The target is a bacterial YdhG-like domain-containing protein.

Target sequence: MPDLDPVFERLAAMLREHAEGLVATRDDADQLYLETSQDPAEFFGAVMRKKAQVAYHLMPVYRDPGLLADLGPALRKRMQGKSCFNFTRVDDDLFAELAVLTARCRAAQDAQPAGR

Starting nanobody, numbered sequentially along the chain: QVQLVESGGGLVQPGGSLRLSCAASGFWRRTAGFYAMGWFRQAPGQGLEAVAAISWSEDSTYYADSVKGRFTISRDNSKNTLYLQMNSLRAEDTAVYYCAAGFGGLDDLIYDADYWGQGTLVTVSS

All structures and binding effects described here are computational predictions, not experimental measurements.

The first mutant of the nanobody is T31D/D107S. T31, in CDR1, has no stable contact with the target, whereas D107, in CDR3, lies against target Y62 and K82, hydrogen-bonding to the former through its backbone and forming a salt bridge with the latter. The mutant ranks far lower than the starting design, which remains the parent, the design on which mutations are made. No reliable complex is obtained. Serine may offer Y62 and K82 too little, or the new aspartate may be unfavorable; the two effects cannot be separated.

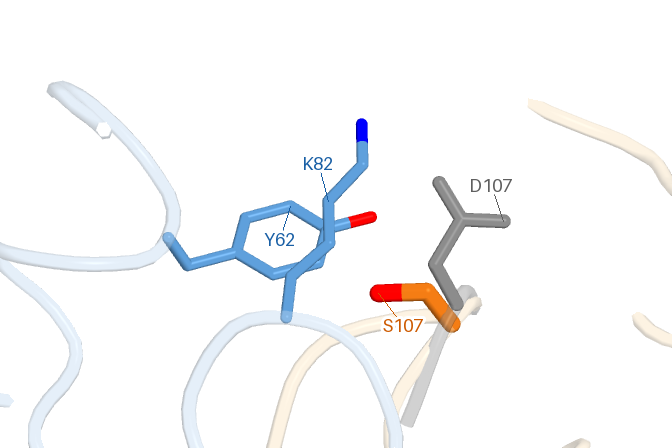
D107S overlaid on the parent's pose, with the old side chain in gray, the new one in orange and target Y62 and K82 in blue. Each close-up shows one of several predicted models, with close polar atoms joined by dashes; the text follows the consensus of the predictions, so the two can differ.

Y115D replaces a CDR3 tyrosine that hydrogen-bonds to target Q31 and rests against target M48. It is predicted to impair binding and is not retained. The binding mode becomes uncertain, but aspartate is probably too short to reach Q31 and too polar to suit the methionine.

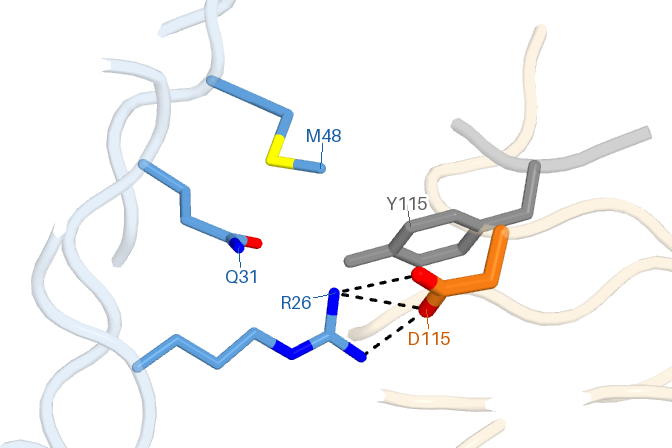
Y115D beside target R26, Q31 and M48.

L106K/D108K places two lysines in CDR3. The backbone of L106 hydrogen-bonds to target Y62, while D108 contacts that tyrosine and hydrogen-bonds to the target's K82 and S83 backbone and S83 hydroxyl. This mutant ranks far below the parent and cannot be placed with confidence. A lysine side chain cannot accept hydrogen bonds as a carboxylate does, and either added positive charge could be repelled by K82.

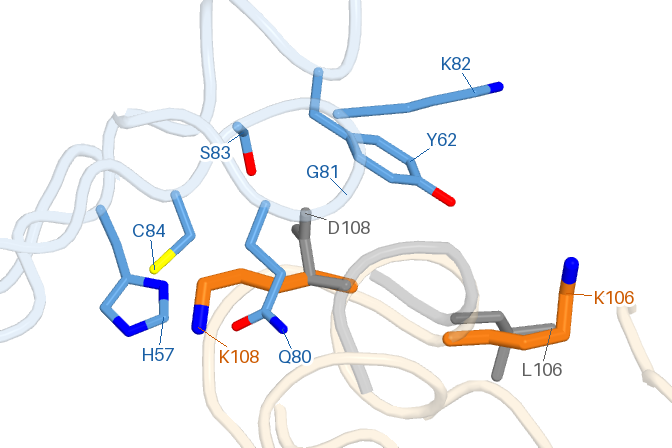
L106K/D108K overlaid on the parent's pose, with target H57, Y62 and Q80 to C84.

G105A adds a methyl group to a CDR3 glycine that only grazes target M59 and Y62. The mutant ranks lower, and its interface is poorly defined. Such marginal contacts do not explain the result, although the loop may need a backbone conformation or close approach that favors glycine.

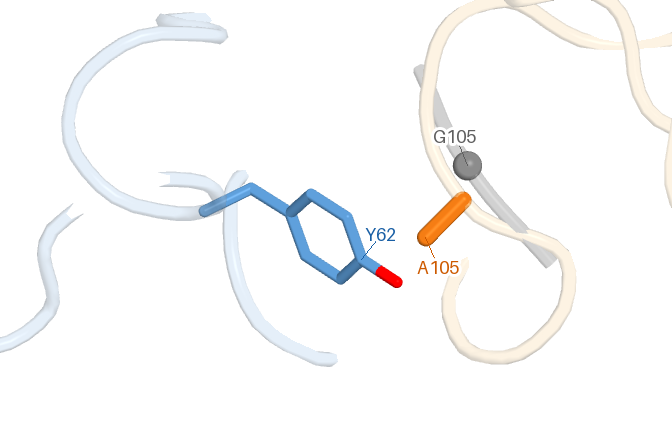
G105A beside target Y62.

In CDR1, F34G removes an aromatic ring that lies against target E42 and F43. The mutation is predicted to improve binding, and this mutant becomes the parent. G34 makes only a glancing contact with F43, but hydrogen bonds appear between the backbone of binder G26 and target R26, and between binder T31 and target E35. Removing the ring plausibly lets the rest of the loop settle more favorably on the target.

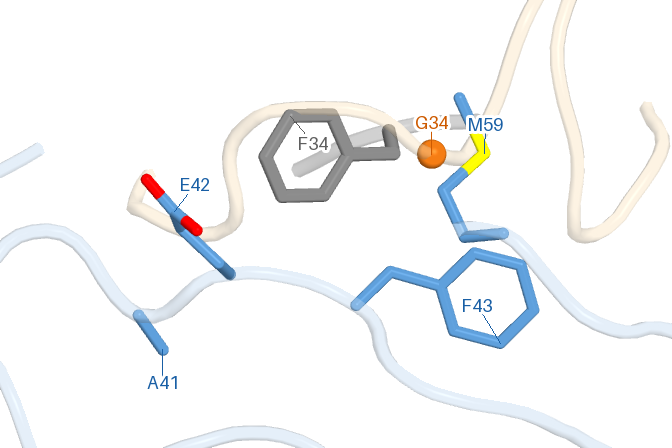
F34G with target A41, E42, F43 and M59.

F103M/A113W alters two CDR3 positions. F103 nestles among target residues including Y33, A46, M48 and H57, and the backbone of A113 hydrogen-bonds to target K50. The pair is predicted to impair binding severely, and no dependable structure emerges. Flexible methionine may fill the site less well than a flat ring, or the bulk of tryptophan may displace the loop from K50.

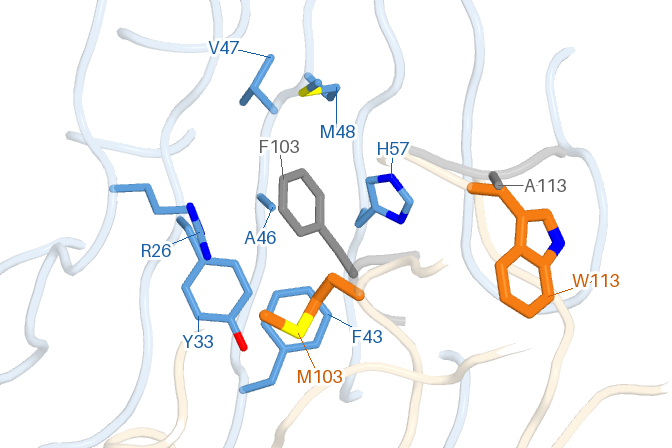
F103M/A113W overlaid on the parent's pose, with target residues including Y33, A46, M48 and H57.

D107R reverses the charge of the CDR3 aspartate that contacts target Y62 and pairs with target K82. It ranks far lower than the parent. Its contacts cannot be assigned reliably, but repulsion between the arginine and K82 is a likely cause.

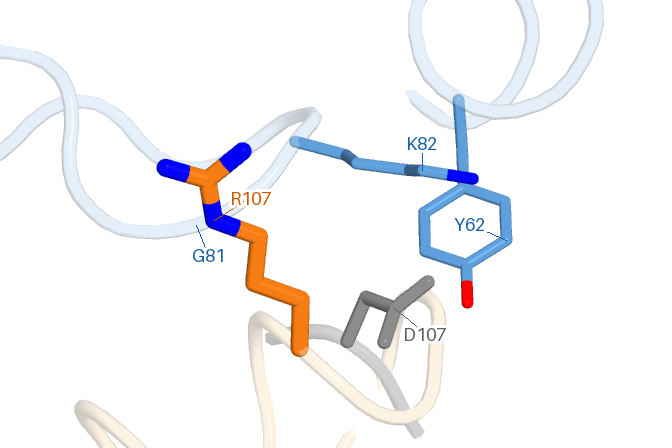
D107R overlaid on the parent's pose beside target Y62 and K82.

F103Y/G105D adds a hydroxyl to the ring that sits among target Y33, A46 and M48, and a carboxylate where glycine skims target M59 and Y62. The mutant ranks much lower, with no convincing bound arrangement. Either polar group could be costly to bury, and the result for G105A suggests that losing the glycine contributes.

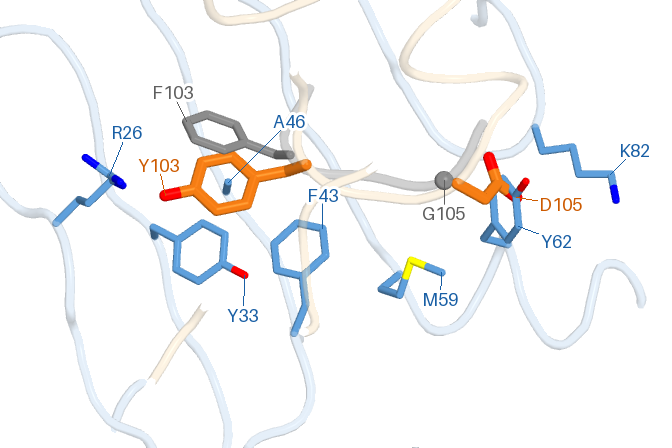
F103Y/G105D overlaid on the parent's pose, with target residues including Y33, A46, M59 and Y62.

A32R/S57E spans CDR1 and CDR2. A32 shares a backbone-to-backbone hydrogen bond with target A41, while S57 has no persistent target contact. The mutant ranks higher, and both mutations pass into the new parent. R32 keeps the bond to A41, adds another main-chain bond to target F43 and lies along target P40 and E42. Binder T31 also gains packing against target E35, as does binder F103 against target R26. A long, positive side chain should suit this acidic target loop, and E57 still makes no lasting contact, so the arginine is the likelier contributor, although neither mutation is tested alone.

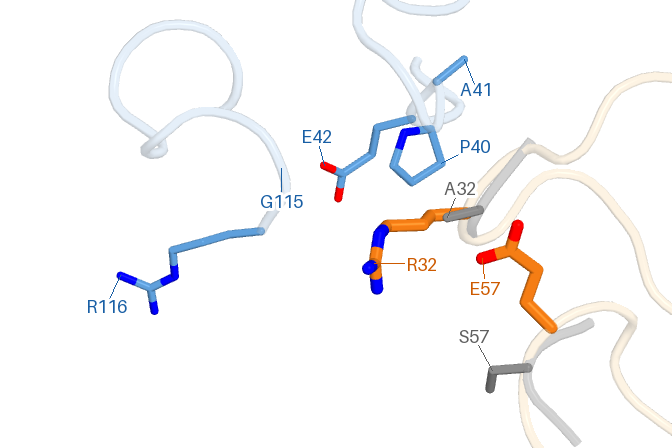
A32R/S57E with target P40, A41, E42, G115 and R116.

G33P/Y115P introduces prolines in CDR1 and CDR3. G33 lightly brushes target F43 and M59, and Y115 engages target Q31 and M48. The combination is predicted to impair binding greatly and leaves the complex unresolved. Proline could distort either loop by restricting its backbone, and at position 115 it also removes the tyrosine's ring and hydroxyl.

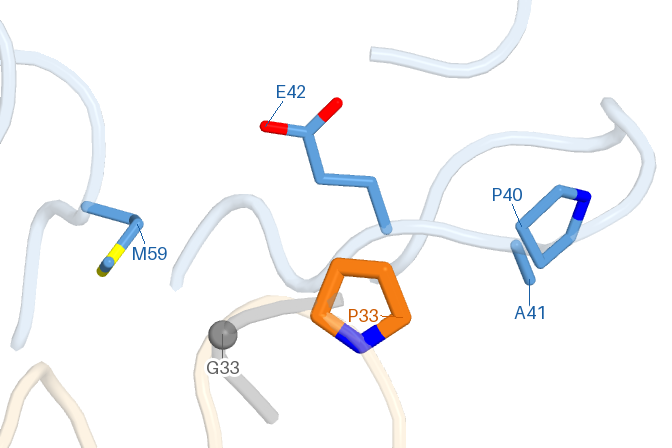
G33P with target P40, A41, E42 and M59.

R29A/D107L replaces two charged residues with aliphatic ones. In the current parent, R29 of CDR1 forms a salt bridge with target E35, and D107 has packing and backbone hydrogen bonds with target Y62 and K82, as well as its salt bridge to the lysine. The mutant ranks far lower and yields no trustworthy pose. Giving up charge pairs in both loops at once may be responsible, but the share of each mutation is unknown.

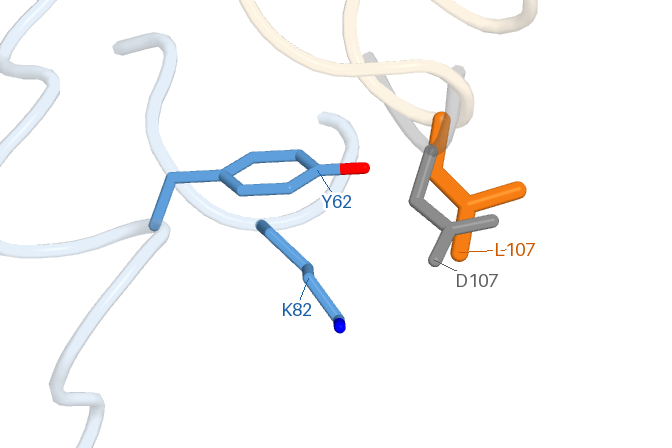
D107L overlaid on the parent's pose beside target Y62 and K82.

G26D/Y115H changes the CDR1 glycine whose backbone hydrogen-bonds to target R26, together with the tyrosine that meets target Q31 and M48. It ranks lower than the parent. H115 still rests on M48 but lacks the bond to Q31, and D26 makes no stable contact, even though its charge complements R26. The loss of either hydrogen bond could account for the decline.

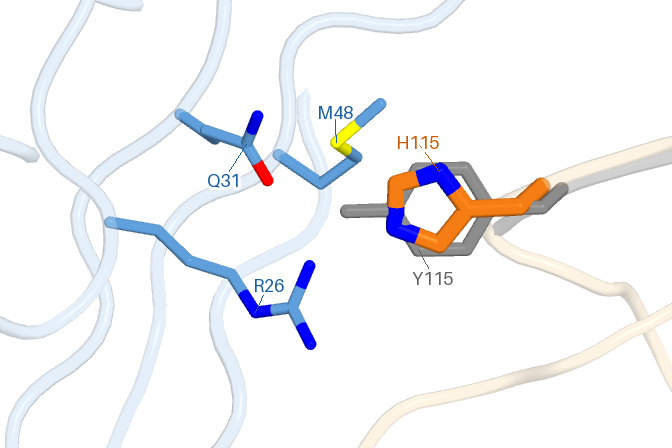
Y115H beside target R26, Q31 and M48.

D107W puts a large aromatic side chain in place of the aspartate that lies against target Y62 and forms a salt bridge with target K82. The mutation is predicted to improve binding and is carried forward. W107 keeps the backbone bond to Y62 and contacts both residues, but gives up the salt bridge and main-chain bond to K82. Elsewhere, binder R30 gains a salt bridge to target D39 and a main-chain bond to target A41, and binder Y35 settles against target R26. Binder T31 loses its packing with target E42, and binder F103 with target R26 and F43. The charge pair at position 107 is thus dispensable in the model. The broad indole may compensate by covering Y62 and the aliphatic stem of K82, without the repulsion expected for arginine.

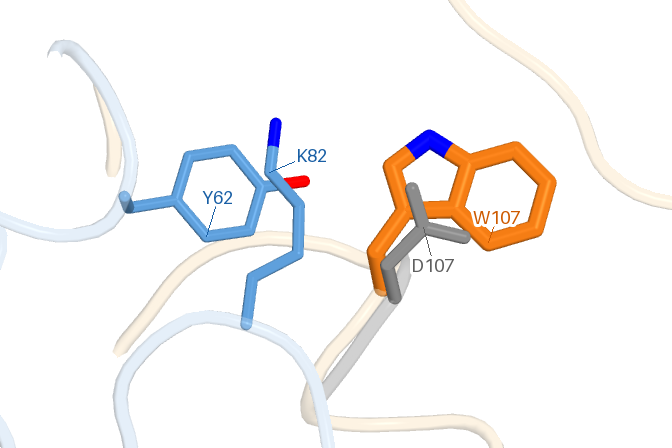
D107W beside target Y62 and K82.

W28D exchanges a CDR1 tryptophan, only marginally in contact with target R26, for aspartate. The mutant ranks far below the new parent, and its placement on the target is uncertain. Direct contacts do not account for so large an effect; the tryptophan may instead support the conformation of CDR1.

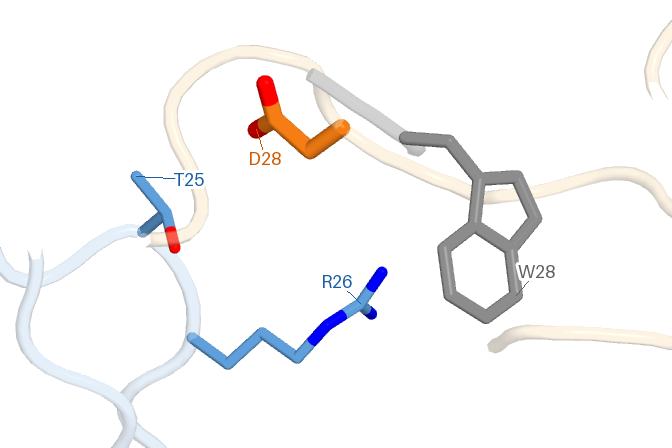
W28D overlaid on the parent's pose near target T25 and R26.

R30S shortens the CDR1 arginine that now pairs with target D39, lies against target P40 and shares a main-chain hydrogen bond with target A41. It is predicted to impair binding substantially and gives no well-defined complex. Serine could in principle keep the backbone bond, which points to the arginine's charge and reach as the important features.

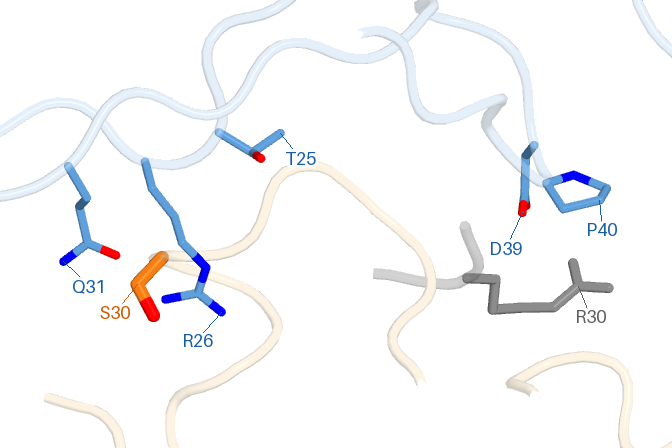
R30S overlaid on the parent's pose, with target T25, R26, Q31, D39 and P40.

The best design overall is A32R/F34G/S57E/D107W, which ranks far higher than the starting nanobody and has a confidently predicted interface.

Final sequence: QVQLVESGGGLVQPGGSLRLSCAASGFWRRTRGGYAMGWFRQAPGQGLEAVAAISWEEDSTYYADSVKGRFTISRDNSKNTLYLQMNSLRAEDTAVYYCAAGFGGLWDLIYDADYWGQGTLVTVSS

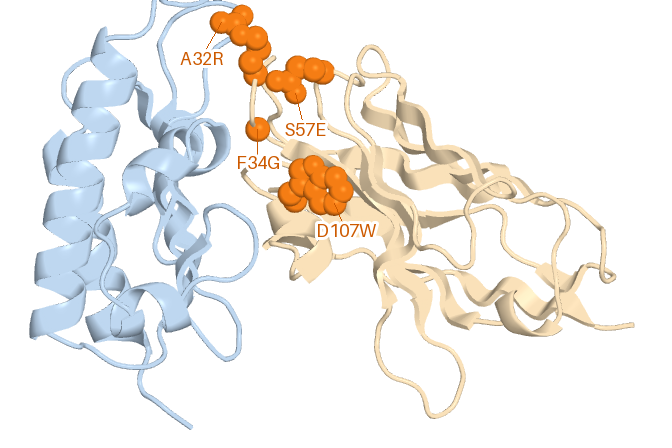
The final complex, with the target in pale blue, the binder in pale orange and side chains that differ from the start as orange spheres.

Taken together, the predictions favor a binder that engages this target through both CDR1 and CDR3. In CDR1, arginines at positions 29, 30 and 32 complement target E35, D39 and E42, supported by main-chain bonds to target A41 and F43 and by hydrogen bonds from binder T31 and Y35 to target E35 and R26. Glycine is preferred to phenylalanine at position 34. In CDR3, the favored arrangement has phenylalanine at 103 among target Y33, A46, M48 and H57, tryptophan at 107 against target Y62 and K82, a hydrogen-bonding aspartate at 108 beside target K82 and S83, and tyrosine at 115 reaching target Q31. Binder Y111 covers target Q80 and G81, and binder D112 and D114 pair with target K50, although these binder positions are not varied.

The single mutants argue against a positive charge at binder position 107, a short side chain at 30, aspartate at 115, and the loss of W28 or G105, even though these last two scarcely meet the target. Lysines at 106 and 108, prolines at 33 and 115, and replacements for F103 also appear unfavorable, though that evidence comes only from double mutants.